Antibody substitutions at the surface of a bacterial DNA repair methyltransferase

The surface this antibody covered was a patch of aromatic and aliphatic side chains on neighbouring helices, with polar loops and positive charges around its edge. It belongs to our target, a bacterial methylated-DNA--[protein]-cysteine S-methyltransferase.

Here is the target: MTEKPEKRNFFQDVYEVVEQIPAGRVTSYGAIASYLGSKGSARMVGWALIASHPAIKIPAHRVVNRIGMLTGSQHFDSPNAMQERLEQEGVKVENNQVVDFQKLFWDPAKELL

And here is the starting antibody Fv: VH: EVQLVQSGAEVKKPGSSVKVSCKASGYTFSSYFLSWVRQAPGQGLEWMGVIFPAGDFTNYAQKFQGRVTITADESTSTAYMELSSLRSEDTAVYYCARLELRENEDKDYWGQGTLVTVSS VL: NFMLTQPHSVSESPGKTVTISCTRSSGGIGLNFVQWYQQRPGSAPTTVIYENNKRASGVPDRFSGSIDSSSNSASLTISGLKTEDEADYYCQSHDNTTPHDVFGGGTKLTVL

Folding the sequences together gives this model.
């Protein structure tokens, strides 16, 4: 996971990290950005996820903000789609926020060692 | 050293179009977001849109949707901003800017600006 | 979408301290980084503060940035004001899920 060719774009790096997030866990835009280091920022992570196609093959629904809110929900097929996908994986969501966020948090810098 | 060098000032008539170029050097052009920001005389900074060349990604502020087109030529490391159906209120300095900070970076980079004057 | 609101102008005497506010209309100010830019007449903006409170290279330590979650605002503080600090100052932030950068309206600092 640590070495990629120089031609590799940042969006691909984000997608590869997001693919590793386990079902039932969540991470944040900032945690992905921190893991990727000098390649990007939390803003770039969010924009990379927005650029992913509607036929989404990656678990973008598992990426939330740093306090566990589903701020990306507007980019899914329906207003509730992001929450429904998380709930199907056993992640409880109340008031647009992941319940027990700290417990469910997946930090790529710690988990992908 | 990162540099963004823009095309020269332009005078345009209402209803025409302008295309401003921004040549990047000193970094991997395709791997960074590049934004366009304008500033009308005596006014503040106004974000217009962004391109990420490697990801084939553009986005525009709603105000400019339908009139602005941002493109990039990776082979020349050059971005372009085209604004159509020009009006007098489009008179402004247009900047390209790399507004994203990465690890070991401590500033954004701005082009020198391109004055576009729209007058009859 | 959100807005960043700055006072239109501030003024203060040399040697004194000024604070320029930047209030975010929706979403938490501390959830996304705030940058501050200085712009002198006829020039492009330059970064003075990035990531809320970090000074850009070459910026004097009398410039500082801060975040206040209770007022949902960021602040640029300039102590020991010098006449060379006279410029327009803009805050900037974003939202990770809206592909849109937002600038504050700008603040004209006059040093009298």

Every structure and outcome I describe was computed, and none was measured in a laboratory. Numbering runs sequentially along each chain.

At the start, heavy F33, V50, F52 and F57 gathered around target F11 and W47, while light D101 formed a salt bridge with target R43. Each variant was built on, and compared with, the best design so far, which I'll call the baseline.

Let's begin with heavy R102E and light N96D, which together were predicted to impair binding severely. Heavy R102 had rested against target M44, and light N96 had hydrogen-bonded to the backbone of target R43. The variant could not be placed reliably, so I can't blame either new carboxylate individually.

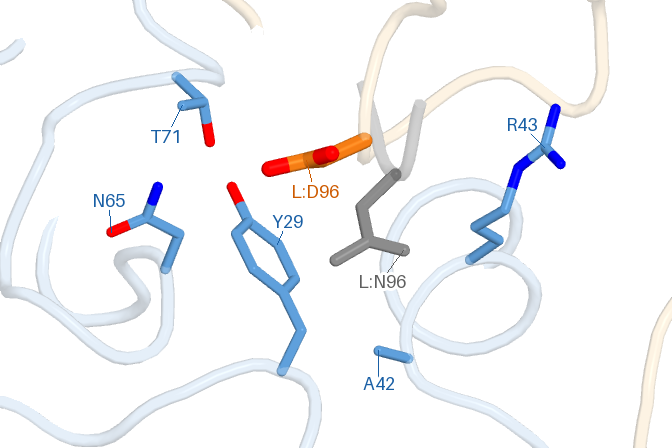
Light N96D is shown with the old side chain in gray, the new in orange, and target Y29, A42, R43, N65 and T71 in blue. Throughout, dashed lines are the polar contacts of just the one model drawn; the text goes by what most predictions agree on, which may be fewer bonds.

Heavy S30A left predicted binding essentially unchanged. This CDR-H1 serine had no consistent partner, and alanine merely grazed target K7, suggesting a peripheral position. The baseline kept serine.

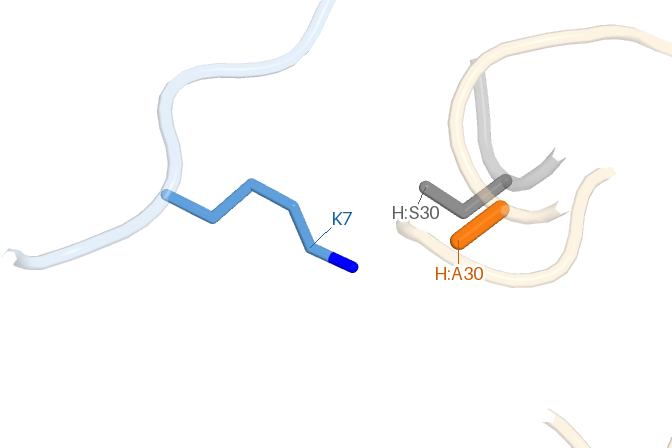
Heavy S30A appears beside target K7.

Pairing heavy S35Y with light P99I was predicted to impair binding greatly. The proline, in CDR-L3, had lain against target W47, whereas the serine had no regular target contact. Extra bulk at either site may have been disruptive, but no dependable structure emerged to show it.

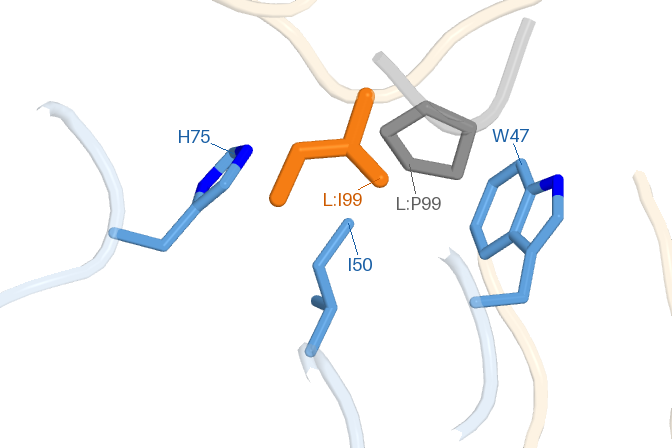
Light P99I appears with target W47, I50 and H75.

Light P99K, on its own, was also predicted to impair binding sharply, and left the docking uncertain. A long, positive side chain may be a poor replacement for proline against target W47, particularly with target R43 nearby.

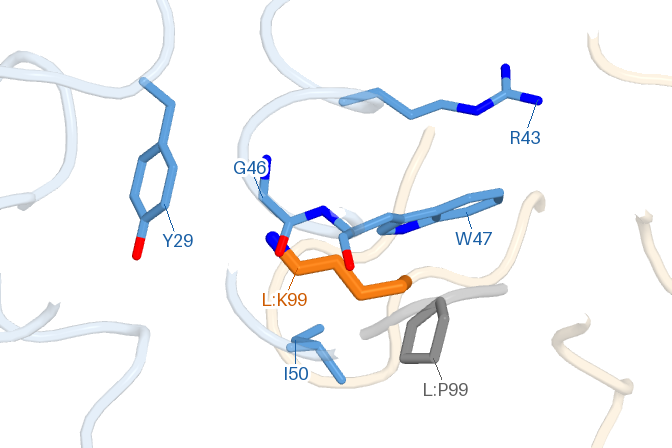
Light P99K is overlaid on the earlier pose, among target Y29, R43, G46, W47 and I50.

With heavy L99M and light D95G, the prediction was impaired binding. Heavy L99, in CDR-H3, had made a backbone hydrogen bond to target R43, while light D95 had no lasting contact. Glycine might have loosened CDR-L3, but the complex was too uncertain to explain the loss.

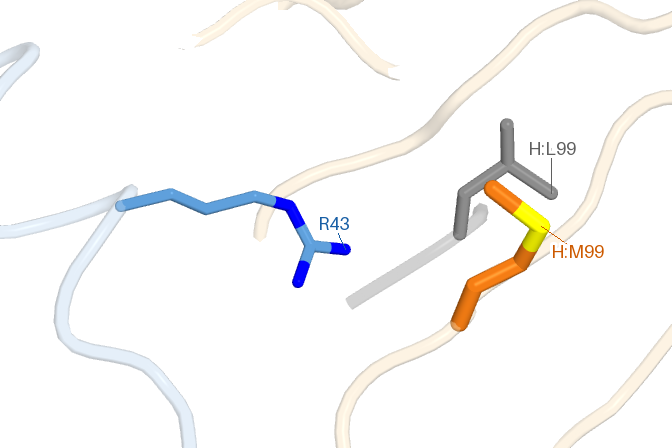
Heavy L99M is drawn with target R43.

Heavy F52Y and G55A, both in CDR-H2, were predicted to improve binding. Tyrosine kept the ring against target F11, added packing on target N9 and hydrogen-bonded to the backbone of target F10, which phenylalanine's side chain cannot do. Alanine settled against target F11, where glycine had only brushed it. Either could have helped, despite a lost hydrogen bond between heavy E100 and target S41. Both entered the baseline.

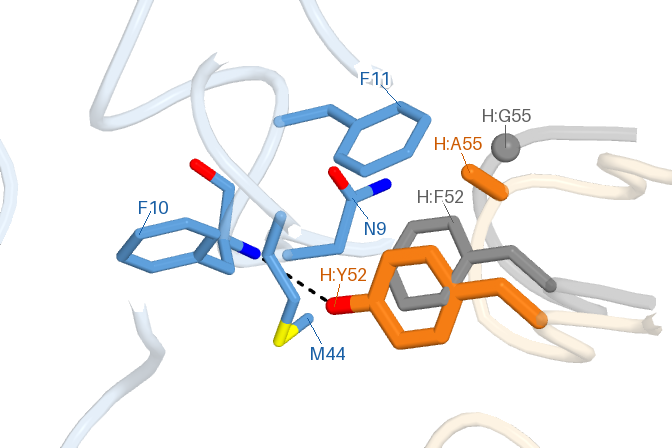
Heavy F52Y and G55A appear with target N9, F10, F11 and M44.

Next came light P99N, which was predicted to improve binding and was carried forward. Like proline, asparagine lay against target W47 and I50, but it added a hydrogen bond to target H75 and another, through its backbone, to target W47. A compact, neutral amide apparently suited this partly polar spot, outweighing the loss of light T97's hydrogen bond to target T71.

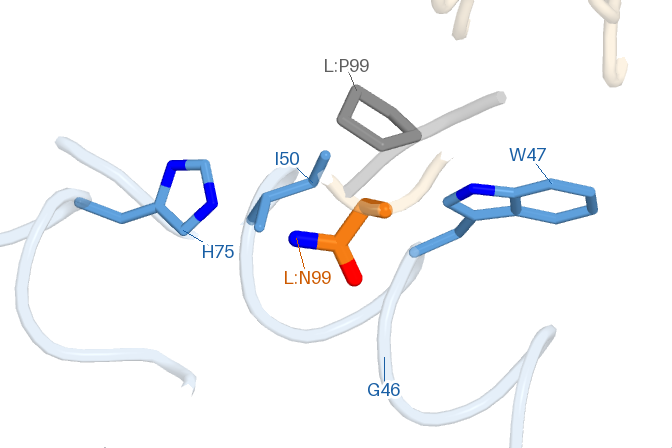
Light P99N is shown among target G46, W47, I50 and H75.

Heavy F33Y with heavy N104T was predicted to impair binding severely. The CDR-H1 tyrosine retained contact with target F11, M44 and W47, even adding a hydrogen bond to the M44 backbone. In CDR-H3, however, threonine gave up asparagine's contact with target S38, and heavy R102 lost its bond to that residue's backbone. The cost may have lain there, or in burying a hydroxyl.

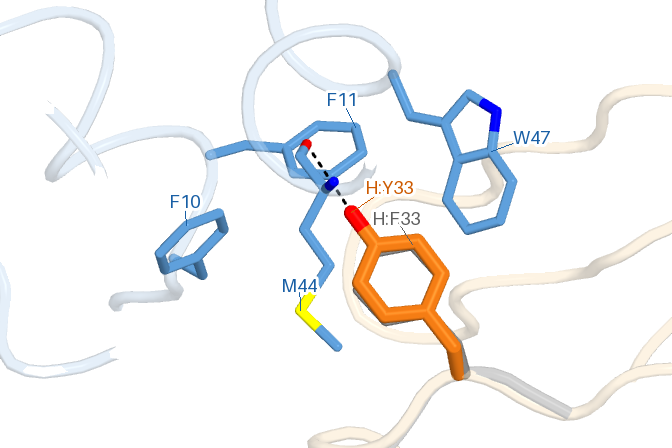
Heavy F33Y appears with target F10, F11, M44 and W47.

Combining heavy L99F with light D101G was predicted to impair binding. Target R43 lost both its hydrogen bond with the heavy L99 backbone and its salt bridge with light D101, and phenylalanine found no stable partner. New contacts from light T97 and N99 apparently could not compensate, though neither substitution was tested alone.

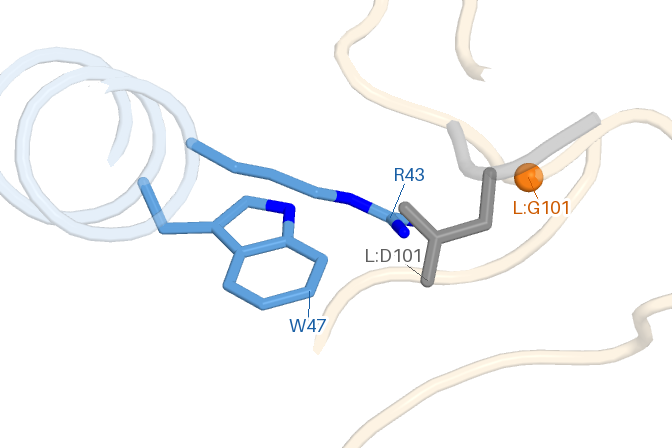
Light D101G is drawn beside target R43 and W47.

Two charge reversals in CDR-H3, heavy E100R and E103R, were predicted to impair binding greatly. Heavy E100 had leaned on target M44, while heavy E103 had no persistent contact in this baseline. No trustworthy arrangement emerged; perhaps so much added positive charge was unwelcome near target K39 and R43.

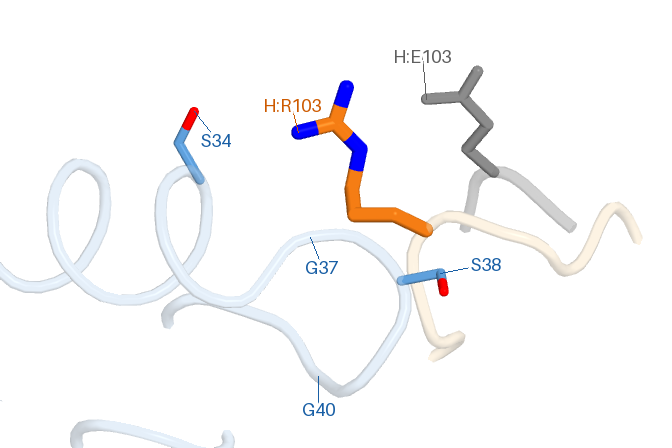
Heavy E103R is overlaid on the earlier pose, with target S34, G37, S38 and G40.

For heavy F57Y with heavy N59D, predicted binding was again much impaired. The phenylalanine had spanned target F11, W47, I50 and A51. Now the antibody sat differently, with tyrosine against target M44 and W47, and aspartate lacking asparagine's faint contacts. Added polarity may have suited this hydrophobic patch poorly.

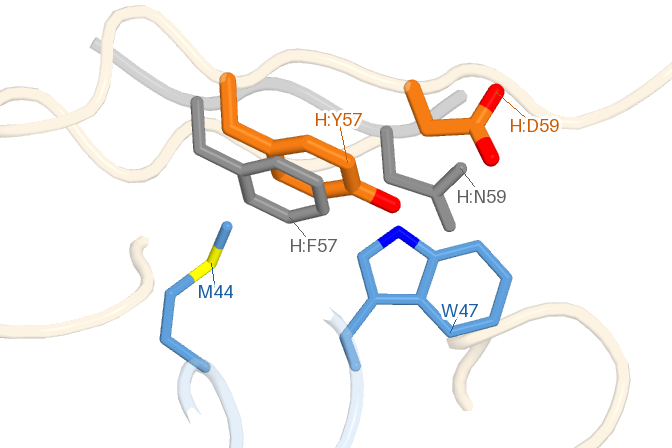
Heavy F57Y and N59D appear with target M44 and W47, with the old binder superimposed on the new pose.

Heavy F57L alone was predicted to impair binding drastically, leaving no convincing placement. Leucine is hydrophobic too, so I infer that bridging target F11 and W47 depended on phenylalanine's broad, flat ring.

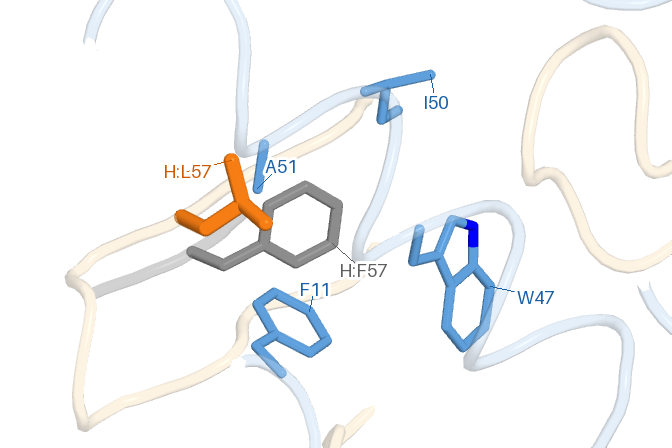
Heavy F57L is overlaid on the earlier pose, with target F11, W47, I50 and A51.

Light N96E was predicted to improve binding, and joined the baseline. By then, this CDR-L3 asparagine packed only against target T71. Glutamate preserved that contact and also lay against target N65, forming a hydrogen bond with it. Its extra methylene plausibly supplied the reach.

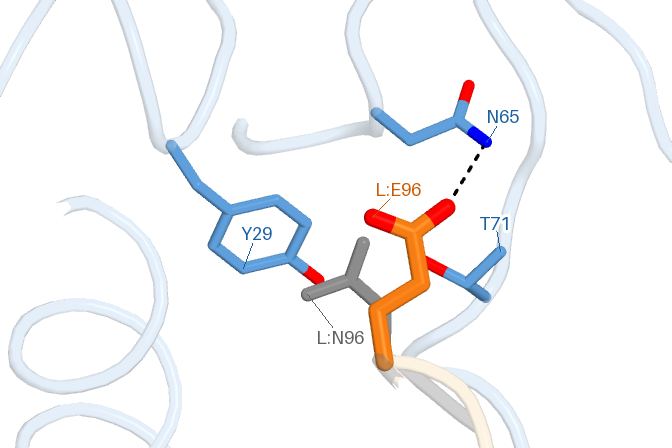
Light N96E is shown with target Y29, N65 and T71.

Heavy E100R returned, now with light F33D, and the pair was predicted to improve binding. Where glutamate had packed against target M44, arginine only skimmed target K39, G40, S41 and M44. The CDR-L1 aspartate grazed target G40, where phenylalanine had made no consistent contact. Such faint touches explain little. Elsewhere, heavy F33 gained packing on target F10, and heavy L99 on target M44 and W47, while heavy R102 lost some loop contacts, so the benefit may have been indirect. Both substitutions were kept.

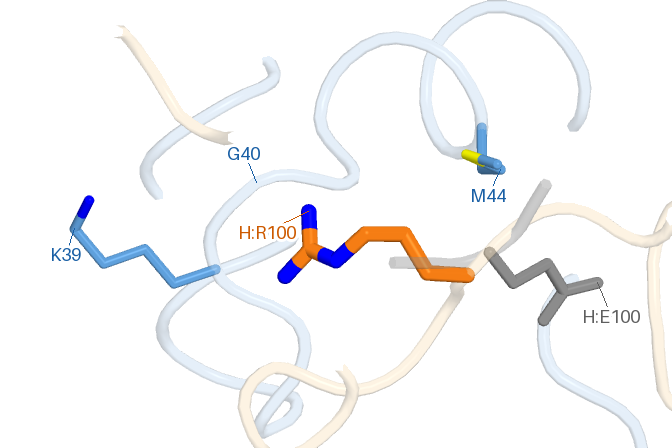
Heavy E100R appears with target K39, G40 and M44.

Heavy F57V was predicted to impair binding severely. Valine still touched target F11 and A51 but no longer reached W47 or I50. The antibody shifted, and the packing just gained by heavy F33 and L99 disappeared, again suggesting that a smaller side chain could not replace the ring.

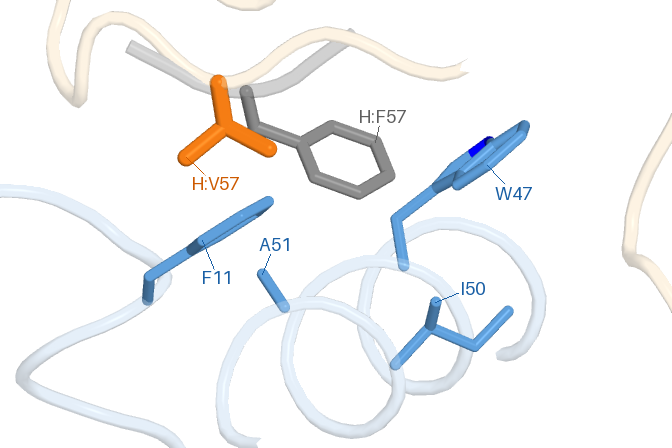
Heavy F57V is drawn among target F11, W47, I50 and A51.

The best design overall therefore carried heavy F52Y, G55A and E100R with light F33D, N96E and P99N. Its interface was modelled with confidence, and it was predicted to bind far better than the start.

Here is its sequence: VH: EVQLVQSGAEVKKPGSSVKVSCKASGYTFSSYFLSWVRQAPGQGLEWMGVIYPAADFTNYAQKFQGRVTITADESTSTAYMELSSLRSEDTAVYYCARLRLRENEDKDYWGQGTLVTVSS VL: NFMLTQPHSVSESPGKTVTISCTRSSGGIGLNDVQWYQQRPGSAPTTVIYENNKRASGVPDRFSGSIDSSSNSASLTISGLKTEDEADYYCQSHDETTNHDVFGGGTKLTVL

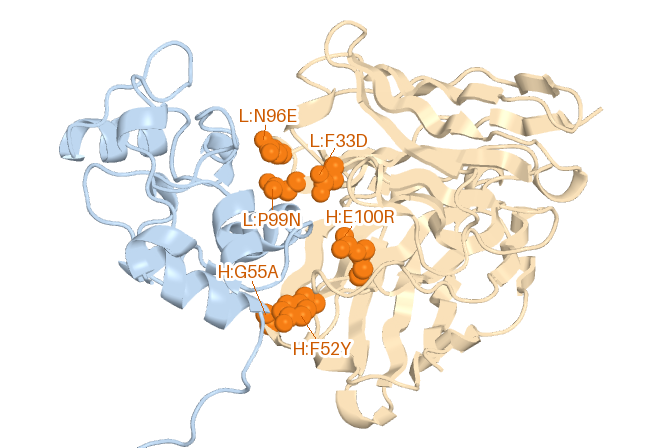
The whole final complex shows the target in pale blue, the binder in pale orange, and side chains that differ from the start as orange spheres.

So what does this target want? The predictions favored aromatic cover over target F11, M44 and W47, supplied by phenylalanines at heavy 33 and, most clearly, heavy 57. Beside them, they preferred tyrosine at heavy 52 together with alanine at heavy 55. Around the polar edge, they favored a compact amide at light 99 for target W47 and H75, glutamate at light 96 for target N65, and keeping leucine at heavy 99 along with the light D101 salt bridge to target R43. Arginine at heavy 100 was favored only alongside aspartate at light 33.

The predictions argued against smaller aliphatic residues at heavy 57, lysine at light 99, and arginines at both heavy 100 and 103. Less certainly, since those substitutions came in pairs, they also discouraged adding a hydroxyl to the ring at heavy 33 or 57.